Minibinder mutations against a Stenotrophomonas DUF4156 protein

The target is a DUF4156 domain-containing protein from Stenotrophomonas.

Target sequence: MSLVGIAGCSEQVPEVTVPAGMVHGERASPSAVIQKPHVAQGCNLETVNGQPVASLPVQASNGQIALSGWVAGQIDDRGELVGETSLVFSAGPGTTEINVAGADVHHREDVARSLGEPALSAAGFEALLDGSKLSPGTYALTLKRGSYVCAQPFSLQRGN

Starting binder: SRKEIEEMLEIYMAAFQLYIKEGFTAEELREAFEIMMEFVKDNPELSKGLQEVYEIALEILKSQ

Co-folded model of the target and the binder:
């Protein structure tokens, strides 16, 4: 309930934070919490056009393709997940890749709890693609967030 | 079936080529391979094929 009180009022530490480097000069406000930067792993494609993904490849047509899921990534020293989600469709070596931006979905406390990583409450995404932009065929679908590339590929079959 | 296995391996190959394009190191490629293997280790034909695809990906990485 960080929105409860006046900022800096009670829960955070006014100058008693972790980092040794907040000393002097930096008083400016030392960060209330310093965490080690790290990379959280994992991702999942959860729905296509509102339906749970039951098997791969997911089936899609030349109409609208709405996708949702989550993807982890880099977590900075303030405990925030860095970067925006993107989805990359690739039909194989030497073929053109199609990139689609994802919109953030911030209410994924289920993911954060499951992986023990609080920053992942912000890991959700929704994406929308006009299926006519994909030629018919089967595509590898790779989920990214900023520089993080989730190593688990998914697949989508764009039928006629 | 054999056709389905071949299609899955093409998908893995496409994924590895994307990772190389994104600048994965050999160690990062190995970590990706290990993650993928956990999903397919119960299928001997697919896991053998994934191993071969991974070895090809390493050769592509070296050639860059």
């Amino acid at each position: 309930m960080s929105l409860v009180g006046i900022a800096g009022c009670s829960e955070q530490v006014p100058e008693v934070t972790v980092p040794a480097g907040m000393v002097h000069g930096e008083r400016a406000s030392p960060s209330a919490v310093i965490q080690k930067p790290h990379v959280a792993q994992g991702c999942n494609l959860e729905t296509v056009n509102g339906q749970p993904v039951a098997s791969l490849p997911v089936q899609a047509s030349n109409g609208q393709i709405a996708l949702s899921g989550w993807v982890a990534g880099q977590i900075d020293d303030r405990g925030e997940l860095v970067g925006e989600t993107s989805l990359v469709f690739s039909a194989g070596p030497g073929t053109t890749e199609i990139n689609v931006a994802g919109a953030d979905v911030h209410h994924r406390e289920d993911v954060a709890r499951s992986l023990g990583e609080p920053a992942l409450s912000a890991a959700g995404f929704e994406a929308l693609l006009d299926g006519s932009k994909l030629s018919p065929g089967t595509y590898a679908l790779t989920l990214k967030r900023g520089s993080y590339v989730c190593a688990q590929p998914f697949s989508l079959q764009r039928g006629n | 079936s054999r056709k389905e296995i071949e299609e899955m391996l093409e998908i893995y190959m496409a994924a590895f080529q994307l990772y190389i394009k994104e600048g994965f190191t050999a160690e990062e490629l190995r970590e990706a391979f290990e993650i993928m293997m956990e999903f397919v280790k119960d299928n001997p034909e697919l896991s053998k094929g994934l191993q071969e695809v991974y070895e090809i990906a390493l050769e592509i990485l070296k050639s860059q």

All structures and effects here are predictions from a structural model, plausible but untested by experiment.

The first candidate carries A32V, in the binder's second helix, and comes out behind the starting design in the prediction. The model cannot place either version on the target with confidence, so there are no contacts to explain the difference. The starting design remains the reference, the best design so far.

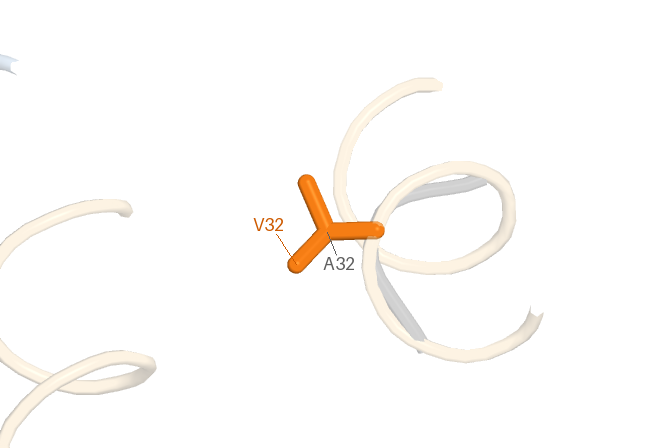
A32V, with no target residue near enough to draw; close-ups show the old side chain in gray, the new in orange and target residues in blue. Only one of the repeated predictions is pictured each time, with dashes for its possible hydrogen bonds; the text follows the consensus of the predictions, so the two can differ.

L18K, in the first helix, is disfavored by the calculation. It trades a hydrophobic side chain for a positively charged one, but the binder still has no reliable placement, and the cause is unclear.

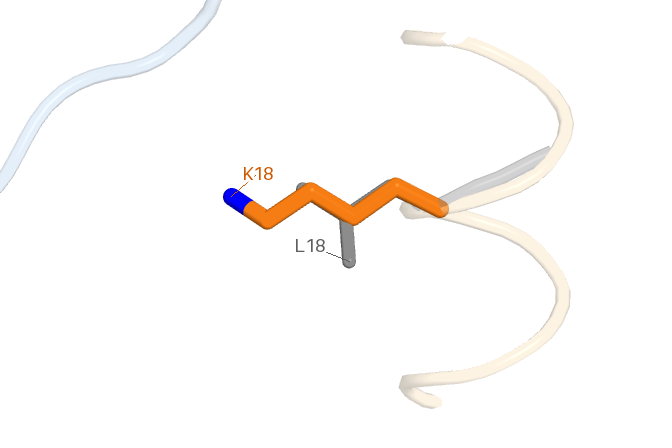
L18K, with no target residue close enough to show.

With A32D, predicted affinity decreases. A negative charge at this second-helix position leaves the binding mode unresolved, just as valine does, so neither result says much about what the target prefers there.

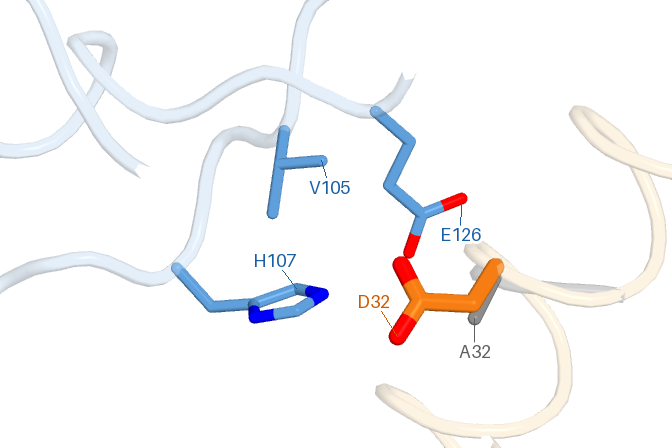
A32D with target residues V105, H107 and E126.

F39N, further along the second helix, brings a large increase in predicted affinity. The binder now settles into a defined pose, where N39 hydrogen bonds to Q152 in a target loop. An amide can form such a bond and a phenyl ring cannot, which may help fix the orientation. Without a dependable earlier pose, though, I can't separate gaining that bond from losing the bulky ring. This candidate becomes the reference.

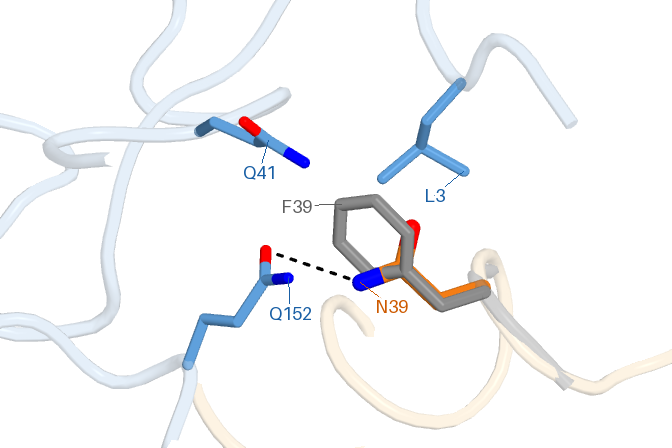
F39N with target residues L3, Q41 and Q152.

For L18Y, the predicted effect is strongly positive. Leucine rests against V88 and T142 on the target's strands. Tyrosine keeps those contacts, extends to target E97 and K144, and hydrogen bonds to K144. The pose shifts, and binder A14 meets target A91. A broad ring with a polar tip seems well suited to this patch, where a hydrophobic surface adjoins charged side chains. The reference now carries F39N and L18Y.

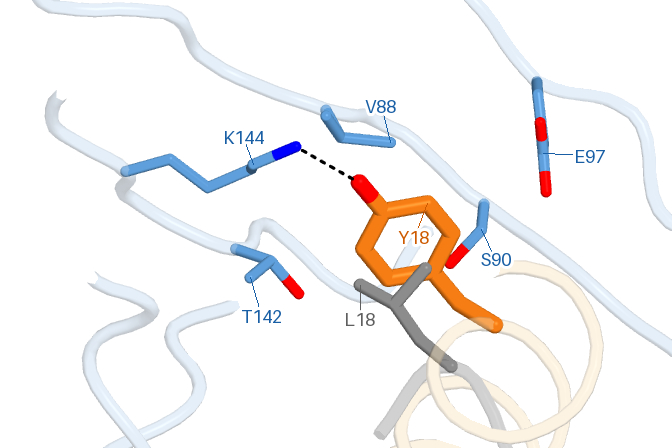
L18Y with target residues V88, S90, E97, T142 and K144.

The neighboring mutation Y19K is predicted to be deleterious. Tyrosine lies against target V149, while lysine touches V149 and A151 and hydrogen bonds to the backbone of target C150 and A151. Binder Y18 and A32 also gain contacts, although A14 loses target A91. The contacts don't readily explain the result. Possibly the new bonds fail to repay the cost of desolvating and immobilizing a lysine beside hydrophobic residues.

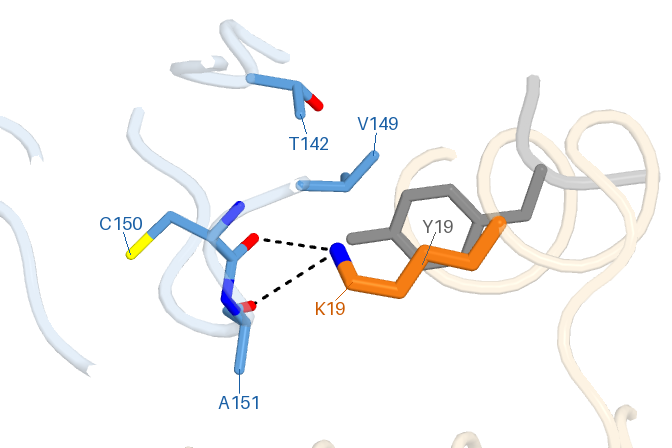
Y19K with target residues T142, V149, C150 and A151.

F24P, in the loop after the binder's first helix, falls far behind in the prediction. Phenylalanine sits against target V149, but with proline the whole binder loses its well-defined placement. Proline both removes the aromatic ring and restricts the backbone, so it may disturb the turn between the helices as well as the local packing.

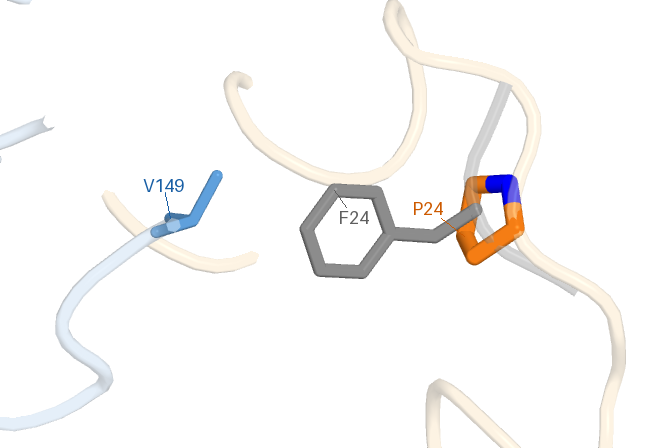
F24P with target residue V149.

At the same position, F24W decreases predicted affinity. Tryptophan retains target V149, adds target M22 and H24, and hydrogen bonds to H24. However, the pose shifts, separating binder Y19 from target V149 and binder M36 from target P153. The larger ring may be earning its local contacts at the expense of the fit elsewhere.

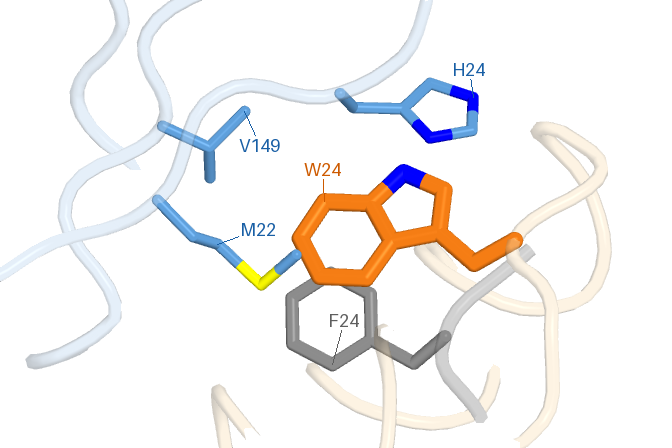
F24W with target residues M22, H24 and V149.

The calculation disfavors I11L, in the first helix. Isoleucine contacts target A140, P153 and S155, and leucine keeps these while adding F154. Elsewhere, binder E22 and F24 engage the target's M22/H24 loop, while binder A14 loses target A91 and binder M36 loses target P153. This mixed exchange gives no clear explanation. The two side chains are equally large and similarly hydrophobic, so the position of the branch may matter.

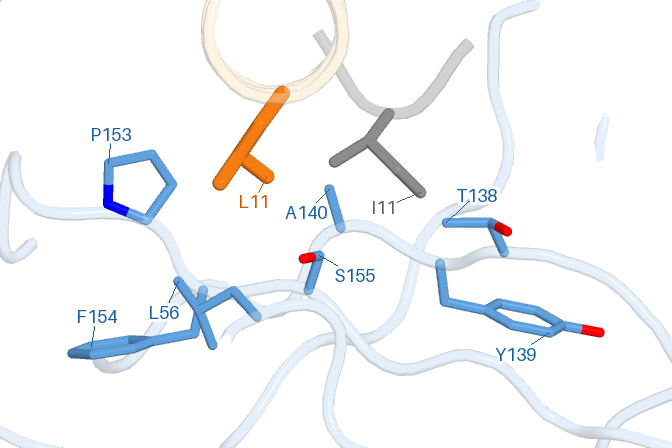
I11L with nearby target residues, including A140, P153, F154 and S155.

Y18T causes a large decrease in predicted affinity. Threonine hydrogen bonds to target E97, but gives up the ring's packing against V88, E97, T142 and K144, along with the bond to K144. The binder moves, and its A14 and K21 lose their contacts with target A91 and E97, respectively. A short polar side chain apparently cannot replace the surface that tyrosine covers.

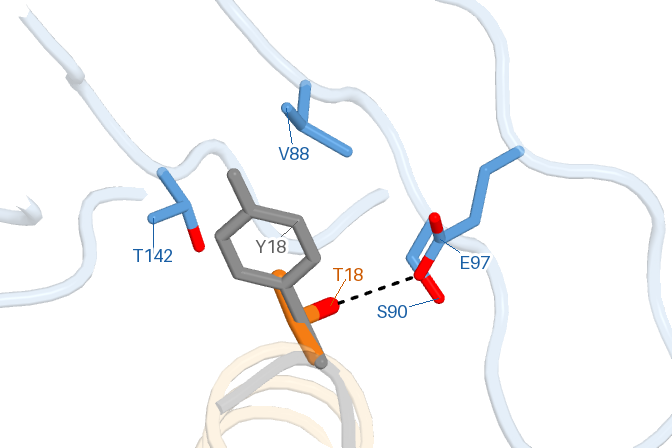
Y18T with target residues V88, S90, E97 and T142.

The next candidate combines Y12M and Y18M, both in the first helix, and is strongly disfavored by the calculation. In the reference, Y12 leans on target P153 and Y18 covers the patch around target T142 and K144. With flexible methionines replacing both rings, no trustworthy pose emerges. Losing Y18 is a plausible cause, given the threonine result, but the contribution of Y12M cannot be separated out.

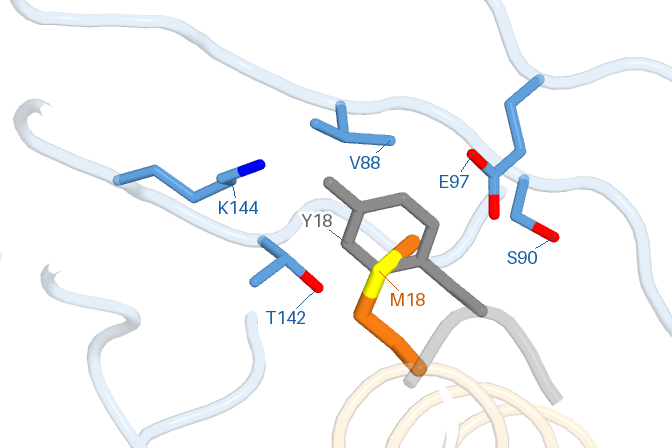
Y18M with target residues V88, S90, E97, T142 and K144.

K21E, near the end of the first helix, is predicted to be roughly neutral. Lysine touches target E97 and forms a salt bridge with it, whereas glutamate puts two negative charges close together. The contacts would suggest a penalty, yet none is evident. Perhaps water screens this pair enough that it contributes little. The reference keeps K21.

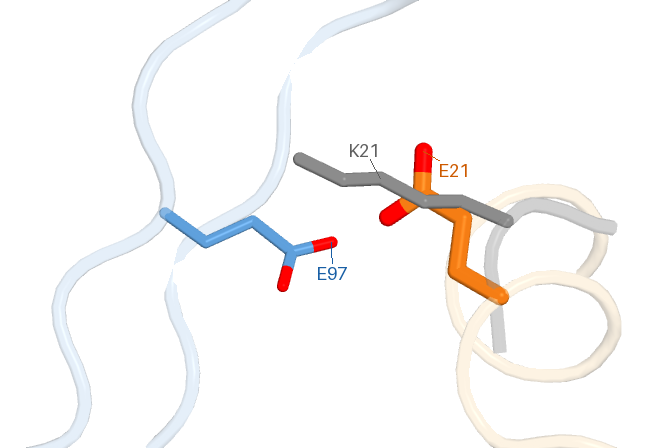
K21E with target residue E97.

For Y18R together with F24Y, the predicted effect is strongly negative. The reference's Y18 contacts on the target strands and its F24 contact with target V149 give way to an uncertain placement of the whole binder. Arginine might pair with target E97, but would also bring positive charge near K144, and tyrosine adds a hydroxyl to a ring that sits beside a valine. Either mutation, or both, could be responsible.

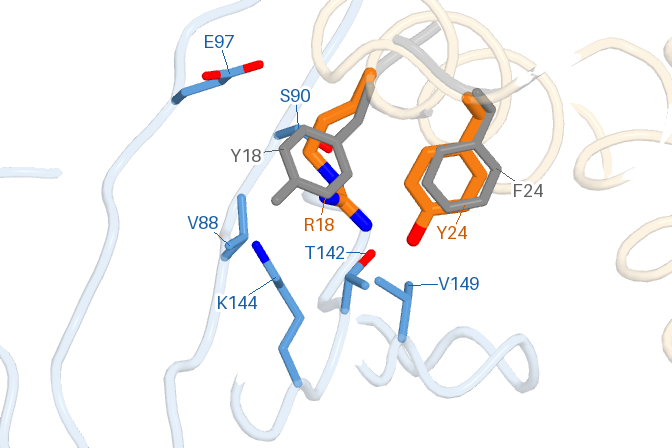
Y18R and F24Y with target residues V88, S90, E97, T142, K144 and V149.

E10R and A14L, a turn apart on the first helix, together increase predicted affinity. E10 has no consistent target contact, and R10 only grazes target A91 and T138. A14 touches target A91, while L14 also reaches A140, plausibly filling space above these small hydrophobic residues. The pose shifts: binder F24 gains target M22 and H24, the backbone of binder E22 hydrogen bonds to H24, and binder M36 loses target P153. Similar changes accompany the disfavored I11L, so they are unlikely to be the whole explanation. Neither mutation is tested alone, so the credit belongs to the pair, and both enter the reference.

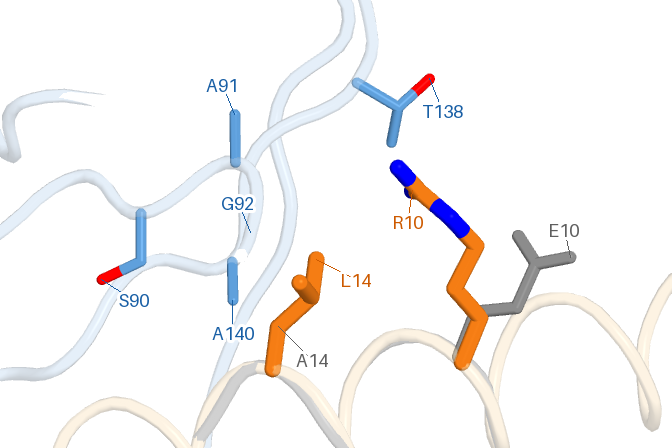
A14L and E10R with target residues S90, A91, G92, T138 and A140.

D42F, in the loop after the second helix, leaves predicted affinity about the same. Neither aspartate nor phenylalanine makes a lasting contact with the target. A hydrophobic ring presumably offers little without a surface to bury against, and the reference keeps D42.

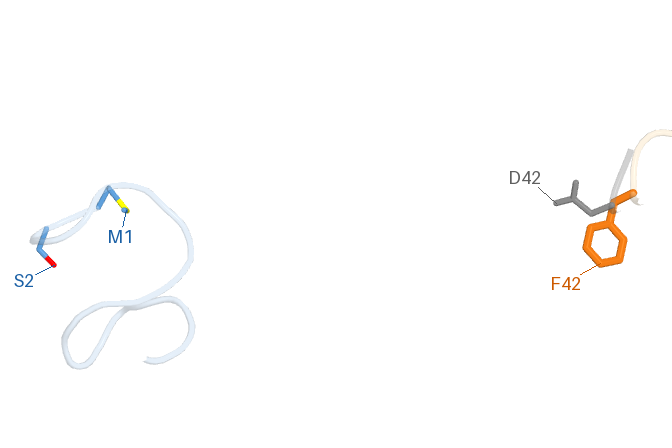
D42F with target residues M1 and S2.

With E28V, early in the second helix, the candidate comes out far behind in the prediction. Glutamate lies against target H24 and hydrogen bonds to it, while valine has no stable target contact. The pose shifts, binder E22 loses its backbone bond to H24, and binder F24 leaves target M22 and H24. New hydrogen bonds from binder R10 and Y19 to the backbone of target T138 and C150, respectively, evidently don't compensate. E28 probably helps hold this end of the binder against the target loop, which a short nonpolar side chain fails to do.

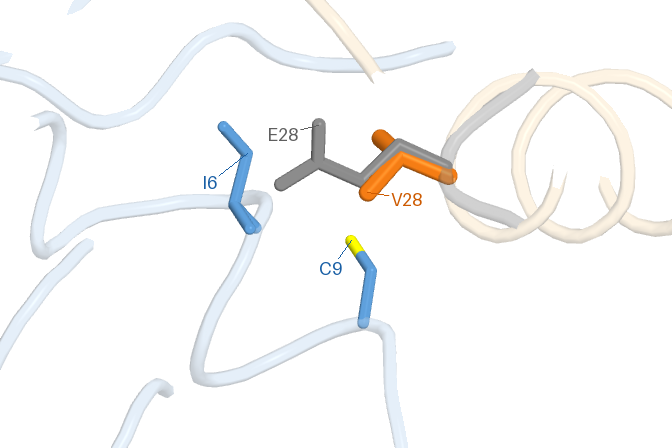
E28V with target residues I6 and C9.

The best design overall is therefore the reference carrying E10R, A14L, L18Y and F39N. It has a confidently modelled interface and comes out far ahead of the start in the prediction.

Final binder: SRKEIEEMLRIYMLAFQYYIKEGFTAEELREAFEIMMENVKDNPELSKGLQEVYEIALEILKSQ

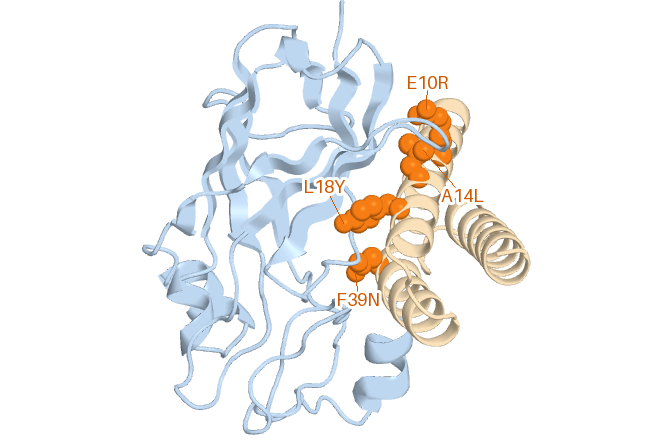
The final complex, with the target in pale blue, the binder in pale orange and side chains that differ from the start as orange spheres.

The predictions favor a binder whose first helix lays hydrophobic and aromatic side chains across the target's strands and adjoining loops. The clearest preference is for tyrosine at binder position 18, covering target V88, E97, T142 and K144 and hydrogen bonding to K144. Isoleucine is preferred over leucine at position 11, against target A140, P153 and S155, and L14, favored together with R10, covers target A91 and A140. Binder Y12 and A15 rest on target P153, while Y19 and F24 put aromatic rings against target V149.

On the second helix, the predictions favor polar partners for the target's loops: glutamate at 28 for target H24 and asparagine at 39 for target Q152. Between them, binder I35 and M36 supply hydrophobic packing around target A151, though neither is varied here.

The calculation argues against shortening Y18, putting lysine at 19, using proline or tryptophan at 24, and replacing E28 with valine. Reversing the charge at 21 or adding a ring at 42 makes little predicted difference, and extra local contacts are no guarantee of higher predicted affinity.